Client: Which surface of the target does this nanobody cover? The target is an ACT domain-containing protein from Actinokineospora.

Target sequence: MPKYAKAAAKPRNFAIILAGHVTADGIVKIIGALRAIGPGPVTQQPDHILARITWNTGLADLANLKLKLEAAAEERDAVDEIDLLG

Starting nanobody: QVQLVESGGGLVQAGGTLKLSCAASGSTSNIVVEAWYRQAPGKQRELVASINRGGRIYYADSVKGRFTISKDNAENTLYLRMNSLKPEDTAVYYCKALVRERYSYNSYWGQGTQVTVSS

Consultant: It covers strands and adjoining loops that mix hydrophobic side chains with histidines and acidic residues. However believable, the structures and binding effects here are all computed, not measured. Each design alters the nanobody and is compared with the baseline, the best design so far.

Client: Is complex formation favoured or disfavoured by Val33Thr, Arg53Gln, Leu98Gly and Arg100Ile? Val33 grazes target Ile17 and Asp80, Leu98 rests on target Asp47, and the arginines form salt bridges with target Glu81 and Asp83, respectively.

Consultant: Disfavoured, in the prediction. No reliable binding arrangement emerges, plausibly because two salt bridges disappear and glycine has no side chain to pack.

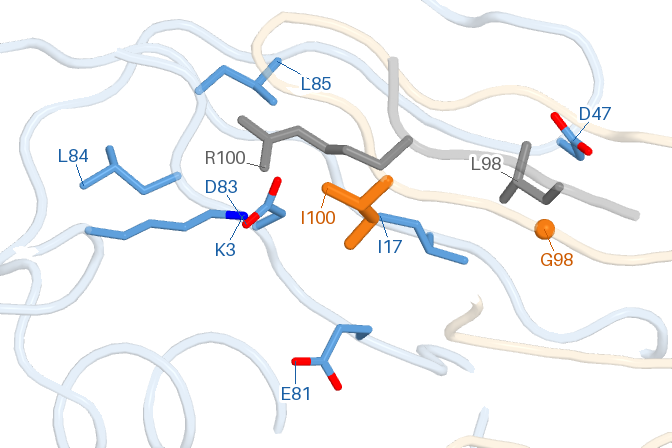
Arg100Ile and Leu98Gly near target Asp47, Asp83 and Leu85, with old side chains gray, new ones orange and target residues blue. Only one of the repeated predictions is pictured each time, with dashes for its possible hydrogen bonds; the text follows the consensus of the predictions, so the two can differ.

Client: Is the nanobody predicted to bind better with Ser50Asp, Tyr103Gln and Ser104Thr? Neither serine has a steady partner, and Tyr103 only brushes target Leu85.

Consultant: Yes, predicted binding is better, and this becomes the baseline. Asp50 lightly touches target Gly20, Gln103 target Leu85 and Gly86, and Thr104 target His48 and Leu50. Such faint contacts leave the gain unexplained.

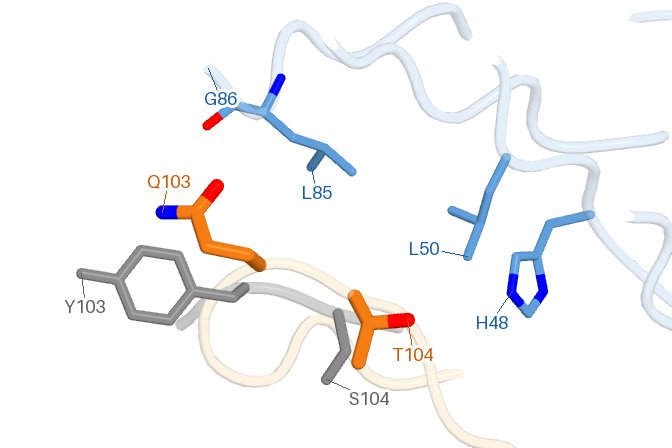
Tyr103Gln and Ser104Thr beside target His48, Leu50, Leu85 and Gly86.

Client: Real talk, are Lys96Met and Arg100Lys bad news for predicted binding? Lys96 forms a salt bridge with target Asp47, as Arg100 does with target Asp83.

Consultant: Yes, predicted binding suffers badly, with no convincing complex. Methionine cannot form a salt bridge, and lysine, though positive, may lack the reach and hydrogen bonding of arginine.

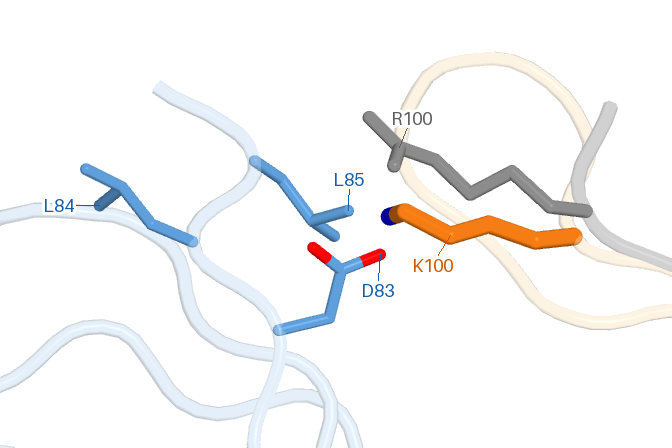
Arg100Lys overlaid on the baseline pose, with target Asp83, Leu84 and Leu85.

Client: Do Leu98Ile, Tyr105Asp and Ser107Arg favour or disfavour the complex? Leu98 lies against target Ile17 and Asp47, and Ser107 hydrogen-bonds to that aspartate. Tyr105 nestles among target Ala15, Ile17, His48 and Asp83, hydrogen-bonding to the last.

Consultant: They strongly disfavour it in the prediction, leaving the nanobody's placement uncertain. One likely cost is trading a well-packed ring for a negative charge beside target Asp83.

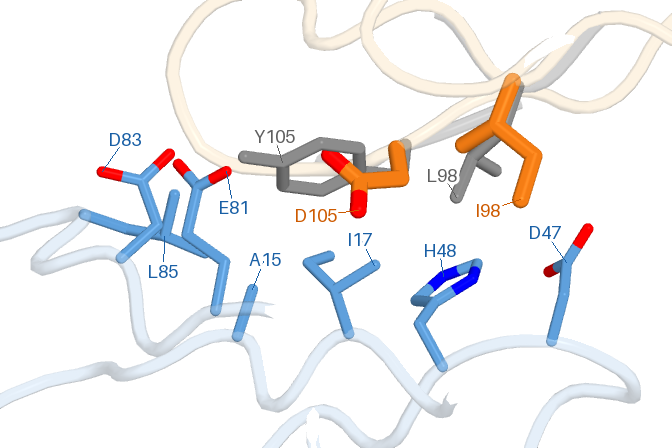
Tyr105Asp and Leu98Ile overlaid on the baseline pose, with target Ile17, Asp47, His48 and Asp83.

Client: Is modelled binding better with Asp50Thr, Leu98Tyr, Arg100Lys and Thr104Ile? Leu98 meets target Ile17 and Asp47, Arg100 pairs with target Asp83, and the other two make glancing contacts.

Consultant: No, it is predicted to be much worse, without a dependable structure. Tyrosine may crowd position 98, and lysine may again replace arginine poorly.

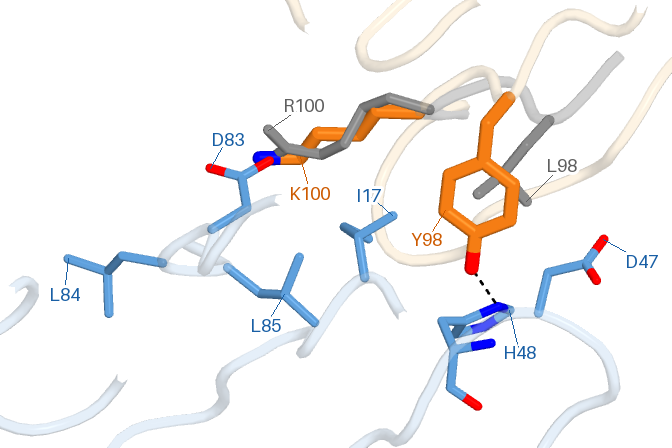
Leu98Tyr and Arg100Lys near target Ile17, Asp47 and Asp83.

Client: Frankly, are Val33Thr and Asp50Thr bad news? Val33 skims target Ile17 and Asp80, and Asp50 skims target Gly20.

Consultant: No, good news: predicted binding rises greatly, making this the baseline. Thr33 just touches target Ile17, and Thr50 target Gly20. Elsewhere, binder Arg56 gains packing and a salt bridge with target Asp77, and binder Tyr58 settles against target Gly20, so the benefit may be indirect. Both substitutions appear in earlier losing designs, which shows how companions can mask an effect.

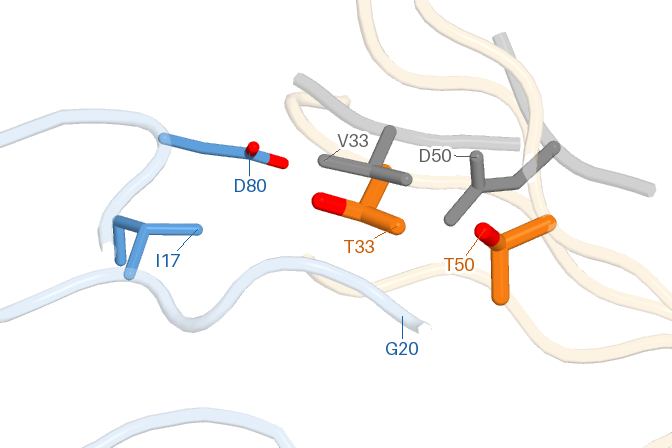
Val33Thr and Asp50Thr with target Ile17, Gly20 and Asp80.

Client: Is association favoured or disfavoured by Thr50Ile, Arg100His and Ser107Pro? Arg100 bridges to target Asp83, while Thr50 and Ser107 graze target Gly20 and Asp47, respectively.

Consultant: Heavily disfavoured, as modelled, with no clear docking position. Histidine is shorter than arginine and mostly neutral, so the bridge probably fails.

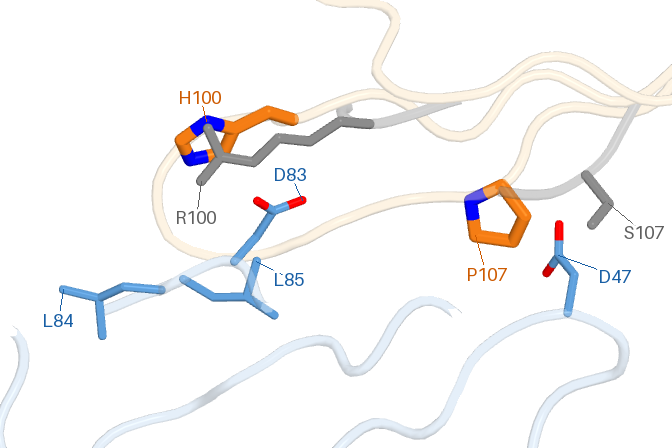
Arg100His and Ser107Pro near target Asp47, Asp83 and Leu85.

Client: Is it expected to bind better with Leu98Tyr and Tyr105Arg? Both old residues press on target Ile17 and His48. Leu98 also meets target Asp47, and Tyr105 target Ala15 and Asp83.

Consultant: No, far worse by prediction, and the new contacts cannot be trusted. Arginine could in principle pair with target Asp83, but probably suits the neighbouring hydrophobic surface less than a ring does.

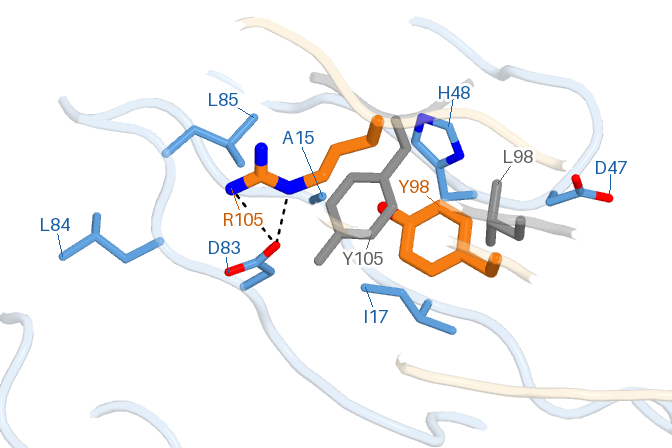
Tyr105Arg and Leu98Tyr among target Ala15, Ile17, Asp47, His48 and Asp83.

Client: Are Thr50Ser and Thr104Ile bad news? Thr50 only brushes target Gly20, and Thr104 target Leu50 and Leu85.

Consultant: Yes, computed binding suffers severely. Neither new residue holds a steady contact. Binder Asn52 loses a hydrogen bond to target Asp80, and binder Tyr58 and Arg100 lose packing against target Gly20 and Asp83, respectively. Binder Val32 gains packing with target Ile17, and binder Arg53 a bridge to target Asp83, apparently without compensating. Peripheral residues may thus influence how the whole interface sits.

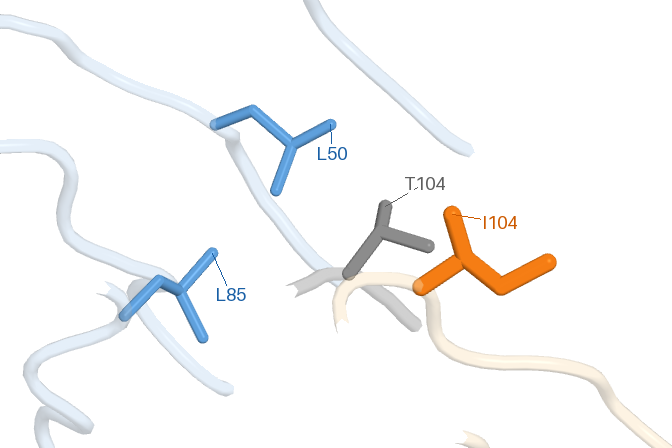
Thr104Ile beside target Leu50 and Leu85.

Client: Do Tyr58Ala, Arg100Lys, Thr104Tyr and Tyr105Lys favour or disfavour the complex? Tyr58 covers target Gly20 and His21, Thr104 skims target Leu50 and Leu85, and Arg100 and Tyr105 both grip target Asp83.

Consultant: They are predicted to disfavour it sharply, and no credible arrangement appears. Removing two aromatic rings probably strips packing from separate parts of the site.

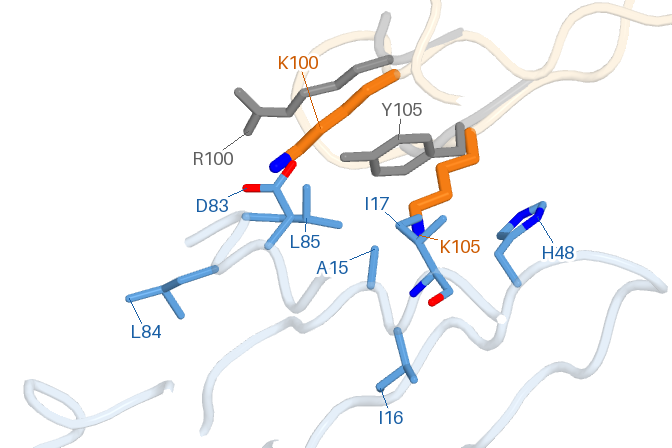
Tyr105Lys and Arg100Lys overlaid on the baseline pose, with target Ala15, Ile17, His48 and Asp83.

Client: Is computed binding better with Tyr58Leu, Leu98Tyr and Tyr105Ala? Tyr58 rests on target Gly20 and His21, while Leu98 and Tyr105 share target Ile17 and His48.

Consultant: No, it is expected to be far worse, with the geometry unresolved. Alanine likely leaves a gap where the Tyr105 ring sits, though the other substitutions may contribute.

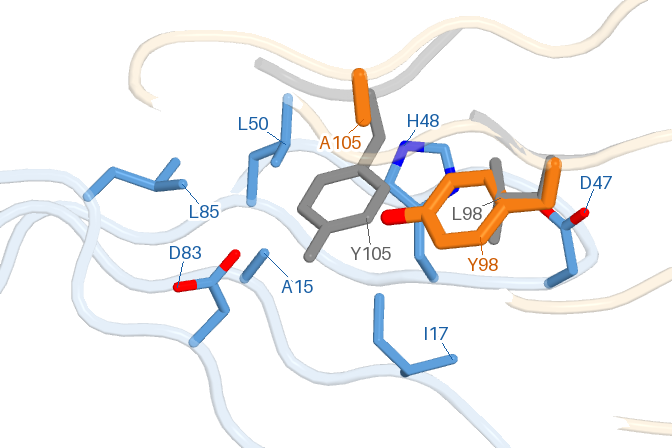
Tyr105Ala and Leu98Tyr overlaid on the baseline pose, with target Ile17, Asp47, His48 and Asp83.

Client: Honestly, are Val32Ala, Thr50Asp, Leu98Pro and Ser107Thr bad news? Leu98 lies against target Ile17, Asp47 and His48. Val32 grazes target Ile17 and Glu81, Thr50 target Gly20, and Ser107 target Asp47.

Consultant: No, good news: modelled binding rises, and all four enter the baseline. Ala32 fits against target Ile17. Pro98 and Thr107 press on target Asp47, with Thr107 hydrogen-bonding to it. Asp50 hydrogen-bonds to the backbone of target Gly20, though it sits near the like charge of target Asp80.

Binder Thr33 also gains packing and a hydrogen bond with target Asp80, and binder Lys96 packing with target Asp47. Together these seem to outweigh losing binder Arg56's bridge to target Asp77 and binder Tyr58's packing against target Gly20.

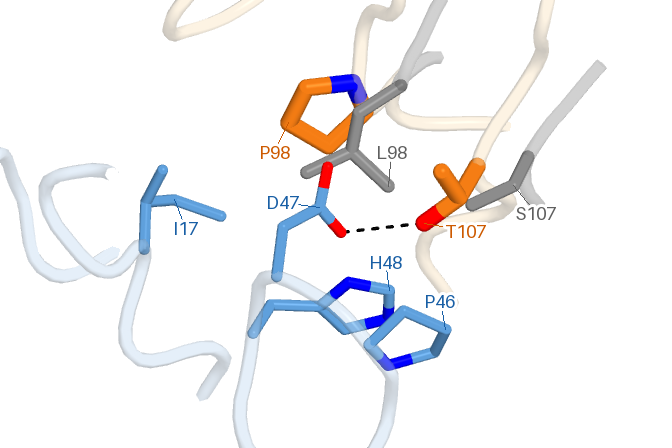
Leu98Pro and Ser107Thr near target Ile17, Pro46, Asp47 and His48.

Client: Is complex formation favoured or disfavoured by Asp50Gln, Arg56Trp, Gln103Trp and Tyr105Gln? Asp50 bonds to target Gly20, Arg56 now bridges to target Asp80, Gln103 brushes target Leu85 and Gly86, and Tyr105 covers the patch around target Ile17.

Consultant: Strongly disfavoured, according to the prediction, with no settled placement. Losing both a salt bridge and the Tyr105 ring is a plausible cause.

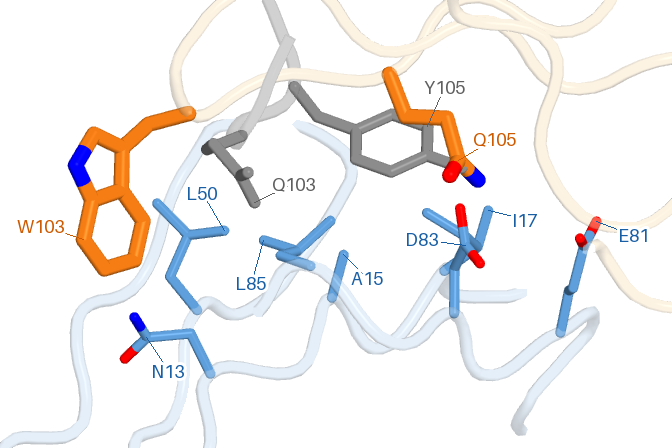
Tyr105Gln and Gln103Trp with target Ala15, Ile17, Leu50, Asp83 and Leu85.

Client: Is it predicted to bind better with Asp50Asn, Arg56His, Thr104Asn and Tyr105Trp? Asp50 meets target Gly20, Arg56 target Asp77 and Asp80, and Thr104, faintly, target Leu50 and Leu85. Tyr105 hydrogen-bonds to target His48 and Asp83.

Consultant: No, predicted binding is much worse, and no trustworthy complex results. Tryptophan is aromatic but bulkier and has no hydroxyl, so it may fit poorly. Histidine probably also forfeits the bridge to target Asp80.

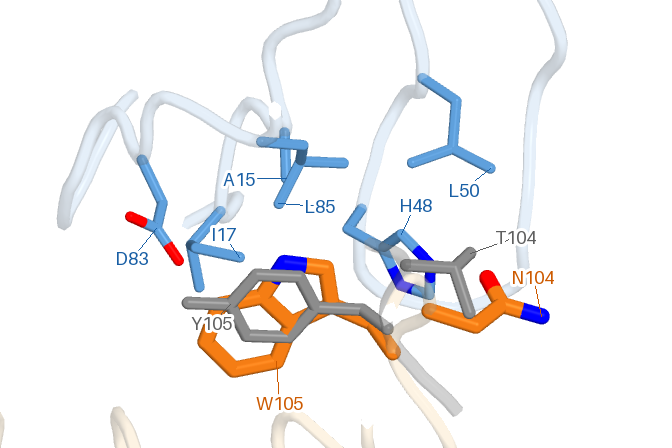
Tyr105Trp and Thr104Asn near target Ile17, His48, Leu50 and Asp83.

Client: Are Asn30Tyr, Tyr58Ser and Pro98Tyr bad news? Asn30 has no steady partner, Tyr58 leans on target His21, and Pro98 on target Asp47.

Consultant: Yes, expected binding drops steeply, and the orientation is unclear. Serine probably gives up the ring's packing. Tyrosine at 98 again accompanies a loss, which suggests crowding without proving it.

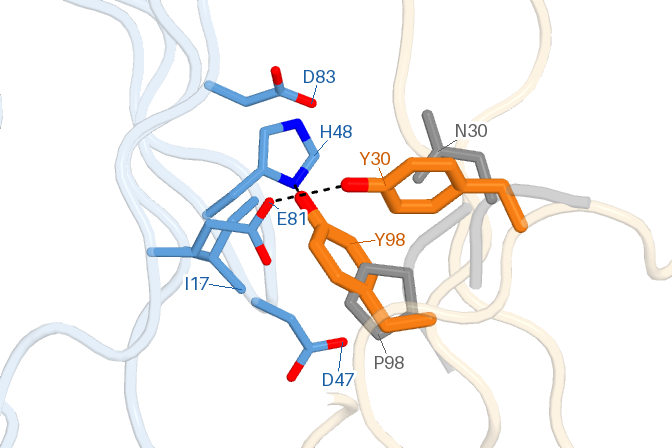
Pro98Tyr and Asn30Tyr with target Ile17, Asp47, His48 and Glu81.

Client: Do Lys96Glu, Arg100Ser, Thr104Val and Thr107Ser favour or disfavour association? Lys96 and Thr107 hold target Asp47, and Thr104 skims target Leu50 and Leu85. Arg100 engages target Asp83 and the backbone of target Leu84 and Leu85.

Consultant: They greatly disfavour it, as computed, leaving no well-defined interface. Neither replacement at 96 or 100 can pair with an acid, and glutamate likely repels target Asp47.

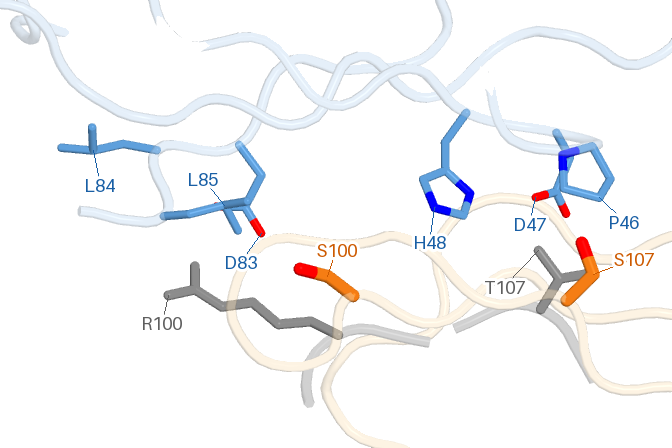
Arg100Ser and Thr107Ser overlaid on the baseline pose, with target Asp47, Asp83, Leu84 and Leu85.

Client: Is modelled binding better with Ala32Met, Lys96Arg and Tyr105Phe? Ala32 sits against target Ile17, Lys96 bridges to target Asp47, and Tyr105 adds a hydrogen bond with target Asp83 to its ring packing.

Consultant: No, far worse in the prediction. Arg96 keeps the bridge and Phe105 the packing, but the bond to target Asp83 vanishes, and Met32 merely grazes target Ile17, Glu81 and Asp83. Binder Leu47 and Asp50 gain contacts with target His21, and Asp50 escapes the nearby like charge. The missing hydroxyl is a reasonable suspect, though methionine's bulk or arginine's shape could also matter.

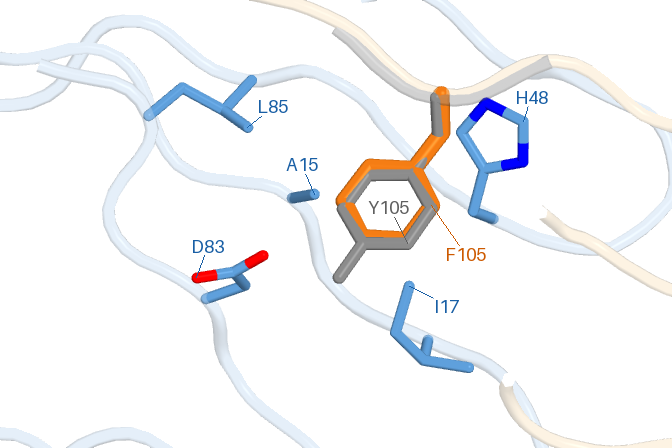
Tyr105Phe among target Ala15, Ile17, His48, Asp83 and Leu85.

Client: Real talk, are Asp50Ala, Arg53Phe and Ala97Gln bad news? Asp50 bonds to the backbone of target Gly20, Arg53 pairs with target Glu81, and Ala97 hardly reaches target Asp47.

Consultant: Yes, predicted binding suffers greatly, with no reliable fit. Alanine and phenylalanine cannot supply the old hydrogen bond and salt bridge, which may explain it.

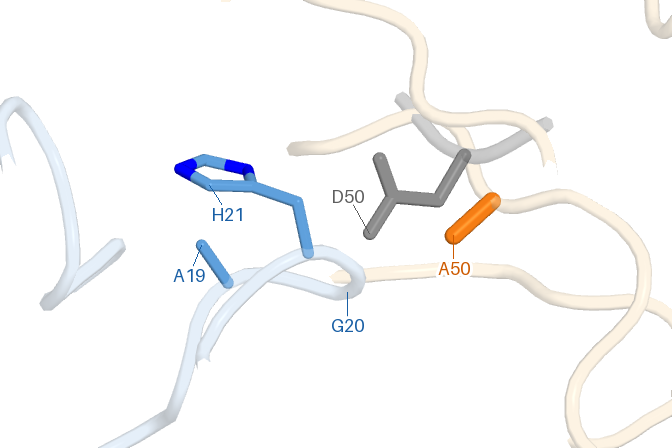
Asp50Ala beside target Ala19, Gly20 and His21.

Client: Which design is best overall?

Consultant: The one carrying Val32Ala, Val33Thr, Ser50Asp, Leu98Pro, Tyr103Gln, Ser104Thr and Ser107Thr relative to the start. Its predicted binding is far better than the original's, and its interface is modelled with confidence.

Final sequence: QVQLVESGGGLVQAGGTLKLSCAASGSTSNIATEAWYRQAPGKQRELVADINRGGRIYYADSVKGRFTISKDNAENTLYLRMNSLKPEDTAVYYCKAPVRERQTYNTYWGQGTQVTVSS

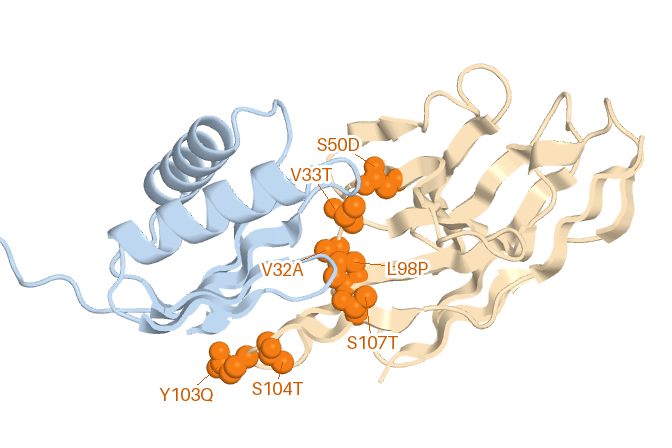
The whole final complex, with the target pale blue, the binder pale orange and side chains that differ from the start as orange spheres.

Client: What does this target want from a binder?

Consultant: The predictions favour positive side chains facing its acids: binder Arg53 at target Glu81, Arg56 at target Asp80, Lys96 at target Asp47 and Arg100 at target Asp83. They also favour tyrosine at binder position 105, with its ring on target Ala15, Ile17, His48 and Leu85 and its hydroxyl at target Asp83. Binder Leu47 and Tyr58 cover the target loop at Gly20 and His21.

Around these, they favour compact binder residues: Ala32 and Pro98 for packing, Thr33 and Asn52 for hydrogen bonds to target Asp80, Thr107 for one to target Asp47, and aspartate or threonine at 50.

Since substitutions always come in groups, individual effects remain inferences. Still, the predictions argue against removing those positive charges, replacing binder Tyr58 or Tyr105, or putting tyrosine at 98. Even the conservative Arg100Lys and Tyr105Phe appear only in designs predicted to bind far worse.